A binder for this membrane protein from Flavobacteriaceae has to fit a largely greasy surface of helices, dotted with hydroxyl groups and positive charges. The chemical problem is to cover the nonpolar side chains without leaving polar groups buried and unpaired.

The target sequence is: MNSRTKYILLILATTAFVLTIYNHNNELTETSFDSIELKYAKRFFGIGVLCAALYFFNKTWRSLVTKIMIGAFGISLVLNLYIFPRVYKTVQLKKIYYEYSEIETCAEMEKRFSTDLKNGKLVYFQFGIGYDIELAKTLKEKYKIKTIGMGCIIQSEKECYNKLLNEYLKENHNDGIIDY

The starting design, a 70-residue minibinder, is: SLEKYIEILRELSELSKGNPKVNKIAELALEFVEFADERVKKGDVDEDEAKDFAGMIVLYVILLVIFSQQ

Backbone model:
């Protein structure tokens, strides 16, 4: 195996491995089962590993096994790269969700609102069945306000935040878009 | 010689005994690197190639052990 081919293999295999660990651990915390893309990413990585073993067992087929190995690790990497943005976004949204879930009182939410306003990182808590995509899009595009879906159970401290947000939009932008 | 890598993998196999999946991977990695060492001694495989793959395998098992403890 020439030096260039060896380094291509090592880079492909290592990158695919690191991404597989990341995607496996962060996607699995939401479900008991791998997504179909992660399942195949793992299978193609396994084929690459098997080809590495065959490379050491059989001198005659080393050129073919090397090509299959590059292909297998390459496909595994592509599948992992396809999954990664989705998994990363999910991890970031969970971090934001948990930050607000630790705030239990209206007074603390009012303080958080003031901080979010200063930093330009206001949020809107959307309660109820379903998710108003059109409202979420408008809030994001017009005011850079992220919408967090909360489900059907109304939480009083988050209503305090939403009330302050509604007052802000009405007073500073003359906009009752989230008005009850 | 691949003796350093074999010794590290033996230690990783002991450290991973608390996680059956990681332990099995560590033991398979050890067997693979031991096999590769035999092929290097026969002159069937380039020693520098075998060291690079063994180093990669050791790194992967270290990451699996570390990650499994979180």
């Amino acid at each position: 195996m020439n030096s260039r081919t060896k380094y291509i293999l090592l880079i492909l295999a290592t990158t695919a491995f690191v991404l597989t660990i990341y995607n496996h651990n962060n996607e699995l915390t939401e479900t008991s089962f791998d997504s179909i893309e992660l399942k195949y990413a793992k299978r193609f990585f396994g084929i690459g590993v098997l080809c590495a073993a065959l490379y050491f067992f059989n001198k005659t087929w080393r050129s073919l096994v090397t090509k299959i190995m590059i292909g297998a690790f390459g496909i595994s990497l592509v599948l992992n790269l396809y999954i990664f943005p989705r998994v990363y976004k999910t991890v970031q949204l969970k971090k934001i969700y948990y930050e607000y879930s630790e705030i239990e009182t209206c007074a603390e939410m009012e303080k958080r609102f003031s901080t979010d306003l200063k930093n330009g990182k206001l949020v809107y808590f959307q309660f109820g069945i379903g998710y108003d995509i059109e409202l979420a899009k408008t809030l994001k595009e017009k005011y850079k306000i992220k919408t967090i879906g909360m489900g059907c159970i109304i939480q009083s401290e988050k209503e305090c935040y939403n009330k302050l947000l509604n007052e802000y939009l009405k007073e500073n932008h003359n906009d009752g878009i989230i008005d009850y | 010689s691949l003796e350093k890598y074999i010794e590290i993998l033996r230690e990783l196999s002991e450290l991973s005994k608390g996680n059956p999946k990681v332990n099995k991977i560590a033991e398979l990695a050890l067997e693979f690197v031991e096999f590769a060492d035999e092929r290097v001694k026969k002159g069937d495989v380039d020693e520098d190639e075998a060291k690079d793959f063994a180093g990669m395998i050791v790194l992967y098992v270290i990451l699996l052990v570390i990650f499994s403890q979180q």

All structures here are models, so every effect on binding is a prediction and not a measurement. Each candidate mutates the working design, the best binder so far, and is compared with it.

Is the Val45Ala and Tyr60Phe candidate predicted to be better, worse or tied? Worse. In the starting design, loop residue Val45 rests on the target's Phe56. Tyr60, in the binder's third helix, lies against target Thr14 and Phe17 and hydrogen-bonds to Thr14 and the nearby backbone. The mutations trim a nonpolar contact and remove a hydroxyl. Either could matter, but the candidate has no reliable pose to examine.

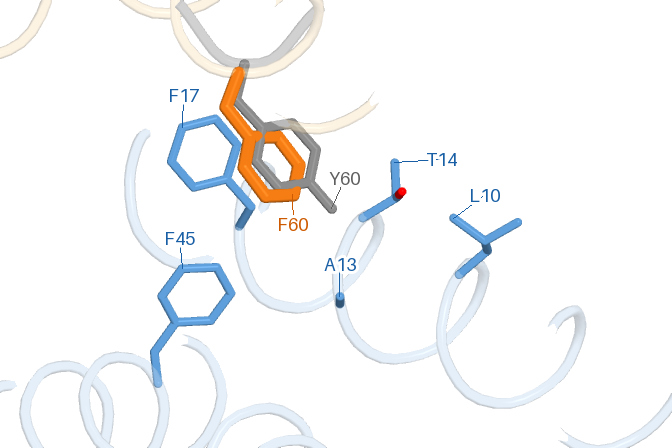
Tyr60Phe, with the old side chain in gray, the new one in orange, and target residues including Ala13, Thr14 and Phe17 in blue. Dashes in these pictures mark polar contacts in a single prediction; only those that persist from model to model count as bonds in the text.

What happens to predicted binding with Arg39Gln? It likely goes down. Arg39, in the binder's second helix, only grazes target Phe56 and Phe57, and glutamine makes no lasting contact. Elsewhere, binder Asp44 loses its salt bridge to target Lys59, while binder Glu49 gains one to target Arg62. A peripheral residue may thus influence how its neighbors sit.

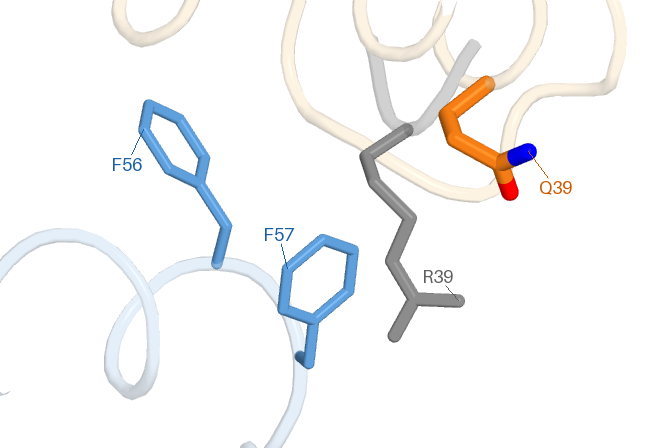
Arg39Gln beside target Phe56 and Phe57.

Are Arg39Phe and Met56Asn together likely to harm binding? Yes, and severely, the models suggest. Binder Met56, in the third helix, covers target Leu10, and a short polar amide is a poor chemical match for leucine. With no dependable pose and position 39 also changed, that explanation is tentative.

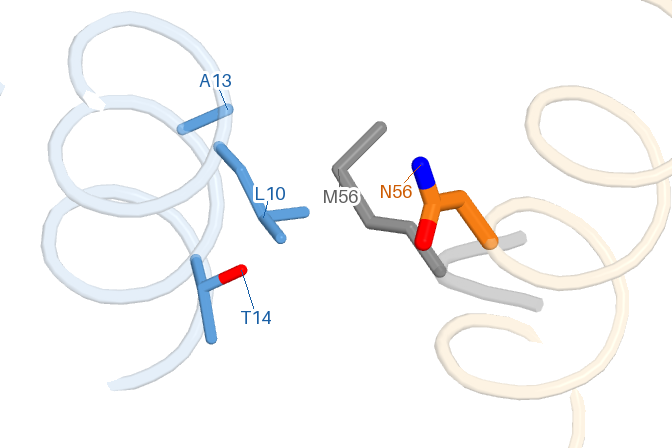
Met56Asn near target Leu10, Ala13 and Thr14.

If you tried Asp52Asn, Phe53Tyr and Tyr60Asp, what would you anticipate? A large predicted decline. Along the third helix, the mutations remove Asp52's salt bridge to target Lys6, add a hydroxyl where Phe53 meets target Phe56, and put a charge at the position facing target Phe17. Any of these might be costly, and the complex is too uncertain to say which.

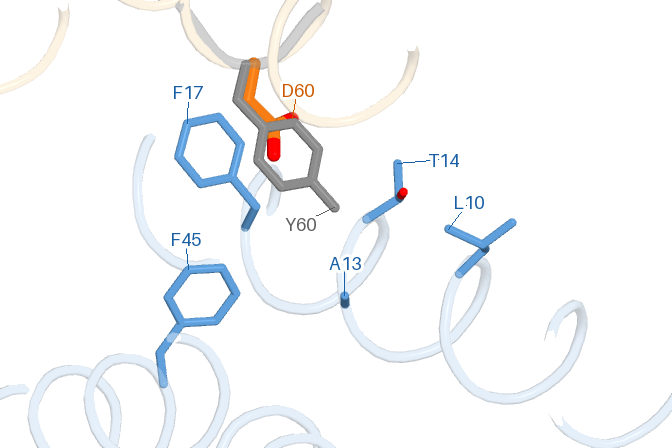
Tyr60Asp, laid onto the earlier design's pose, near target Ala13, Thr14 and Phe17.

Which is expected to bind more tightly, the working design or a candidate with Tyr60Ile, Leu64Tyr and Phe67Trp? The working design, by far. Isoleucine cannot hydrogen-bond to target Thr14 through its side chain, and larger groups replace Leu64 and Phe67, which touch target Phe17 and Ile21 respectively. Lost bonding and crowding are both plausible, though no convincing pose emerges.

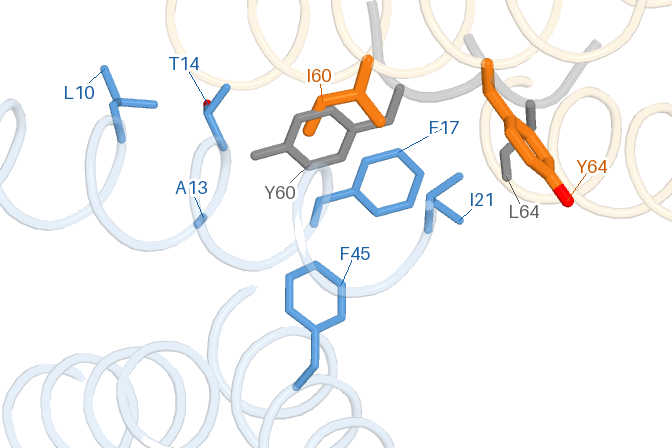
Tyr60Ile and Leu64Tyr near target Thr14, Phe17 and Ile21.

In which direction do Phe35Ile, Arg39Leu and Tyr60Phe shift predicted affinity? Sharply downward. Phe35, in the second helix, originally nestles against target Phe56 and Phe57. Its ring disappears, along with the neighboring arginine's charge and the hydroxyl at position 60. The models cannot place this candidate reliably or separate these losses.

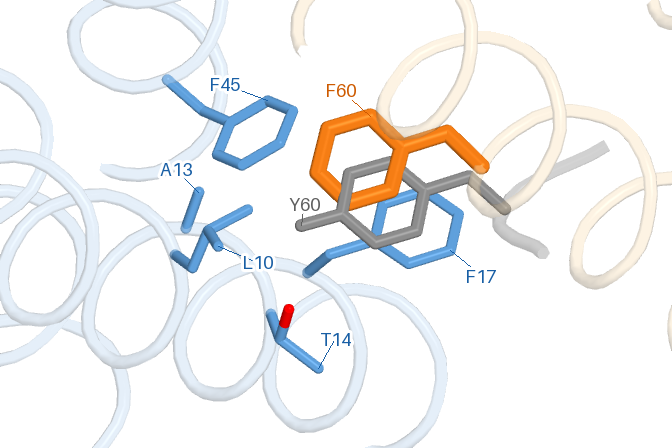
Tyr60Phe near target Leu10, Thr14 and Phe17.

Would you mark Leu63Phe as better, worse or tied? Worse, by prediction. Leu63, late in the third helix, leans on target Phe17. Pairing two aromatic rings sounds reasonable, yet the binding pose becomes uncertain, and the contacts do not explain why.

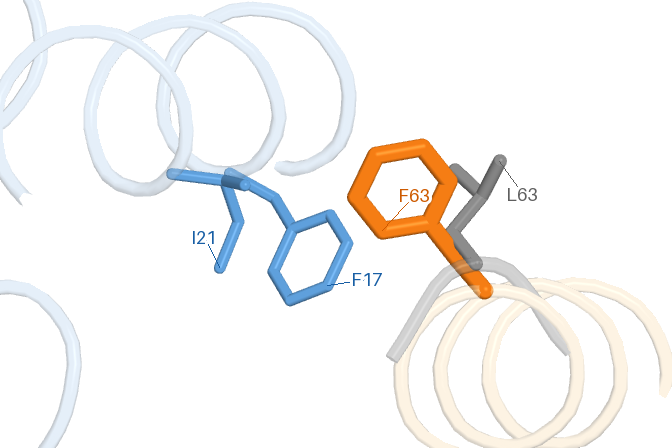
Leu63Phe beside target Phe17 and Ile21.

What becomes of modeled binding with Phe32Trp and Tyr60Phe? It likely falls. Phe32, in the second helix, fits against target Ala53 and Phe56, where tryptophan may be too large. No trustworthy pose results. Every candidate with Tyr60Phe has done worse, which hints that the hydroxyl matters, but that mutation always comes with others.

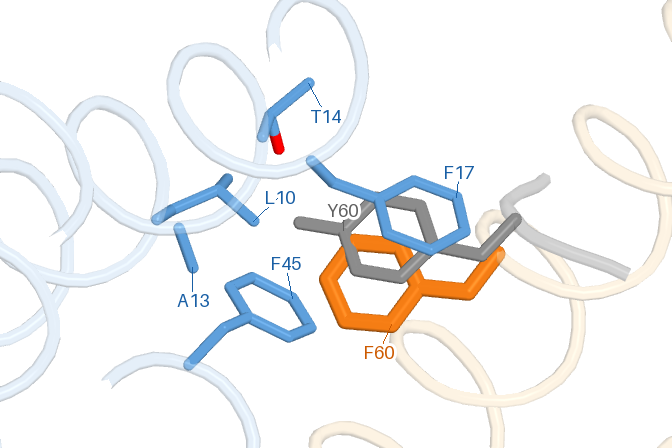
Tyr60Phe near target Ala13, Thr14 and Phe17.

Is Asp52Phe likely to harm binding? No, it is predicted to help. Phenylalanine gives up the salt bridge but still lies along target Lys6, and it also reaches target Leu9 and Leu10. Next door, binder Phe53 adds contacts with target Ala52 and Tyr55. Covering nonpolar surface appears to outweigh the lost ion pairs, which include binder Asp44 with target Lys59. Asp52Phe enters the working design.

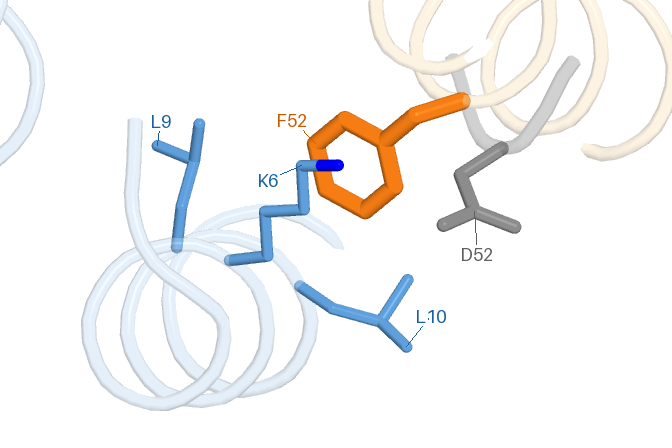
Asp52Phe beside target Lys6, Leu9 and Leu10.

What would you expect from trying Phe53Val? A steep decline in predicted binding. Binder Phe53 now sits among target Met1, Leu9, Ala52, Tyr55, Phe56 and Met69. Valine reaches only Phe56, and binder Phe52 loses touch with target Leu9. The small side chain probably leaves this pocket underfilled.

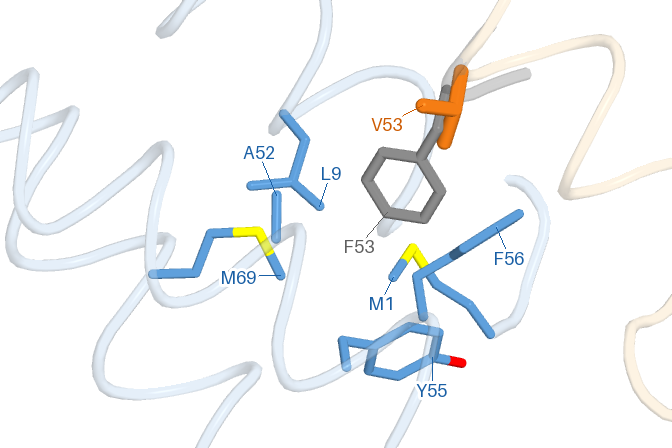
Phe53Val among target Met1, Leu9, Ala52, Tyr55, Phe56 and Met69.

Which should bind more tightly in the models, the Leu63Met candidate or the working design? Neither; they look about equivalent. Flexible methionine keeps the contact with target Phe17 and extends to Val18, but the extra reach brings no clear benefit. Leucine stays.

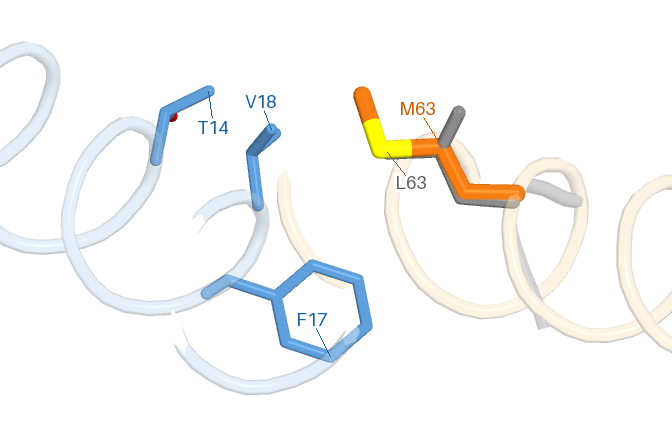
Leu63Met near target Thr14, Phe17 and Val18.

Which way do Tyr60Asn and Phe67Leu move predicted affinity? Upward. Asparagine retains a hydrogen bond to target Thr14 and still touches Phe17, while leucine preserves the contact with target Ile21. Binder Arg39 gains a hydrogen bond to the backbone of target Phe56, and binder Met56 reaches target Leu9, although binder Leu63 leaves Phe17. Smaller side chains may let the binder settle differently. Neither mutation can take sole credit, and both carry forward.

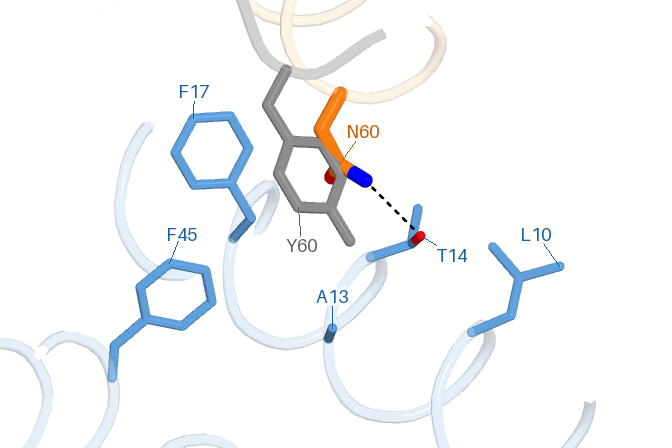
Tyr60Asn near target Ala13, Thr14 and Phe17.

Is the Ala36Leu and Asn60Tyr candidate modeled as better, worse or tied? Roughly tied. Position 36, in the second helix, touches target Phe56 with either side chain. Tyrosine restores a hydrogen bond to the backbone of target Thr14, and binder Leu63 returns to target Phe17, but binder Arg39 loses its hydrogen bond and binder Phe52 slips off target Leu9. Gains and losses seem to cancel, and neither mutation is kept.

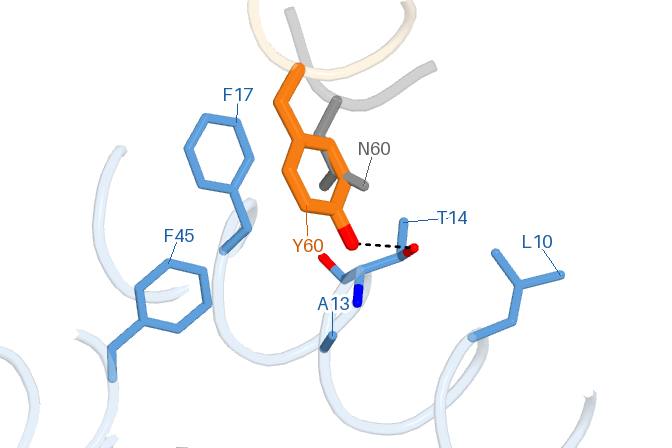
Asn60Tyr near target Ala13, Thr14 and Phe17.

What happens to computed binding with Gly43Asn, Met56Asn and Asn60Tyr? It likely drops a long way. Binder Gly43, in the loop, brushes target Lys59, whereas asparagine finds no steady partner. Binder Met56 covers target Leu9 and Leu10, but its replacement only skims Leu10 and Thr14. Because Tyr60 still bonds to target Thr14 and appeared in the preceding tie, suspicion falls on the lost methionine packing, or perhaps on lost loop flexibility.

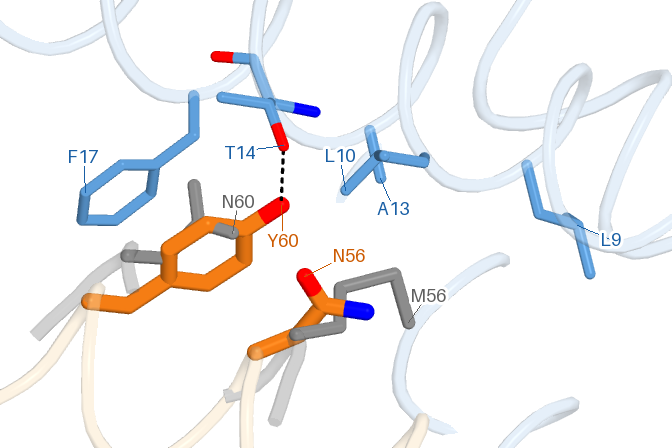
Asn60Tyr and Met56Asn near target Leu9, Leu10, Thr14 and Phe17.

Are Glu49Asp, Leu63Trp and Leu67Tyr likely to harm binding? No, together they are predicted to improve it. Early in the third helix, Asp49 keeps glutamate's hydrogen bond to target Tyr55 and trades one to the backbone of target Met1 for a salt bridge with Lys6. Trp63 spreads over target Phe17, Val18 and Ile21, where leucine had only grazed the surface, and Tyr67 maintains the contact with Ile21. The ion pair and the broader coverage may both contribute, and all three mutations are kept.

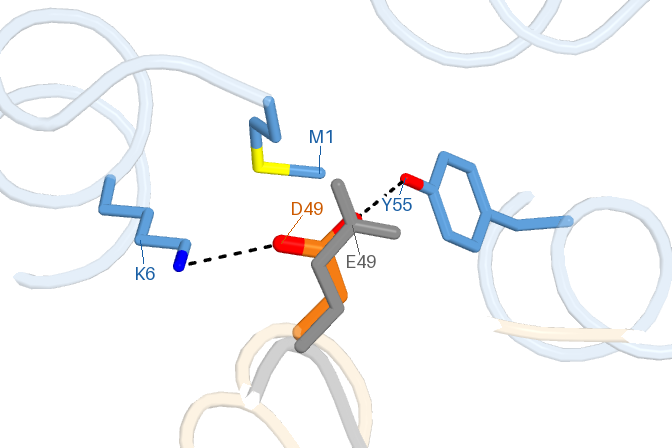
Glu49Asp near target Met1, Lys6 and Tyr55.

This last candidate is the best overall. It carries Glu49Asp, Asp52Phe, Tyr60Asn, Leu63Trp and Phe67Tyr relative to the start, and is predicted to bind far better, with a confidently modeled interface.

Its sequence is: SLEKYIEILRELSELSKGNPKVNKIAELALEFVEFADERVKKGDVDEDDAKFFAGMIVLNVIWLVIYSQQ

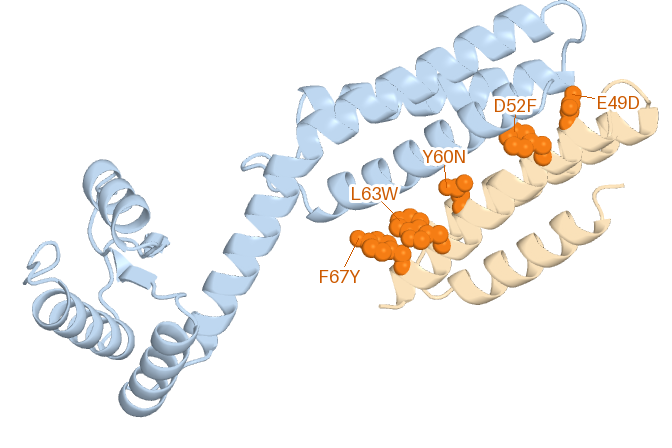
The final complex, with the target in pale blue, the binder in pale orange, and side chains that differ from the start as orange spheres.

The predictions favor a broad nonpolar face with a few well-placed polar partners. Binder position 53 needs a large side chain such as phenylalanine for the pocket by target Tyr55 and Phe56, and binder Phe32 and Phe35 flank the same Phe56. Target Leu9 and Leu10 are best covered by phenylalanine at binder position 52, backed by methionine at 56. Binder Trp63, Leu64 and Tyr67 cover the patch around target Phe17 and Ile21.

Among polar contacts, the models favor asparagine or tyrosine at binder position 60 to hydrogen-bond with target Thr14. Around the edge, binder Asp49 pairs with target Lys6, binder Asp44 pairs with target Lys59, and binder Arg39 bonds to the target's backbone. The single mutations predicted to hurt are Phe53Val, Arg39Gln and Leu63Phe. On weaker evidence from combinations, also avoid a short polar residue at binder position 56 and a charged or purely nonpolar one at 60.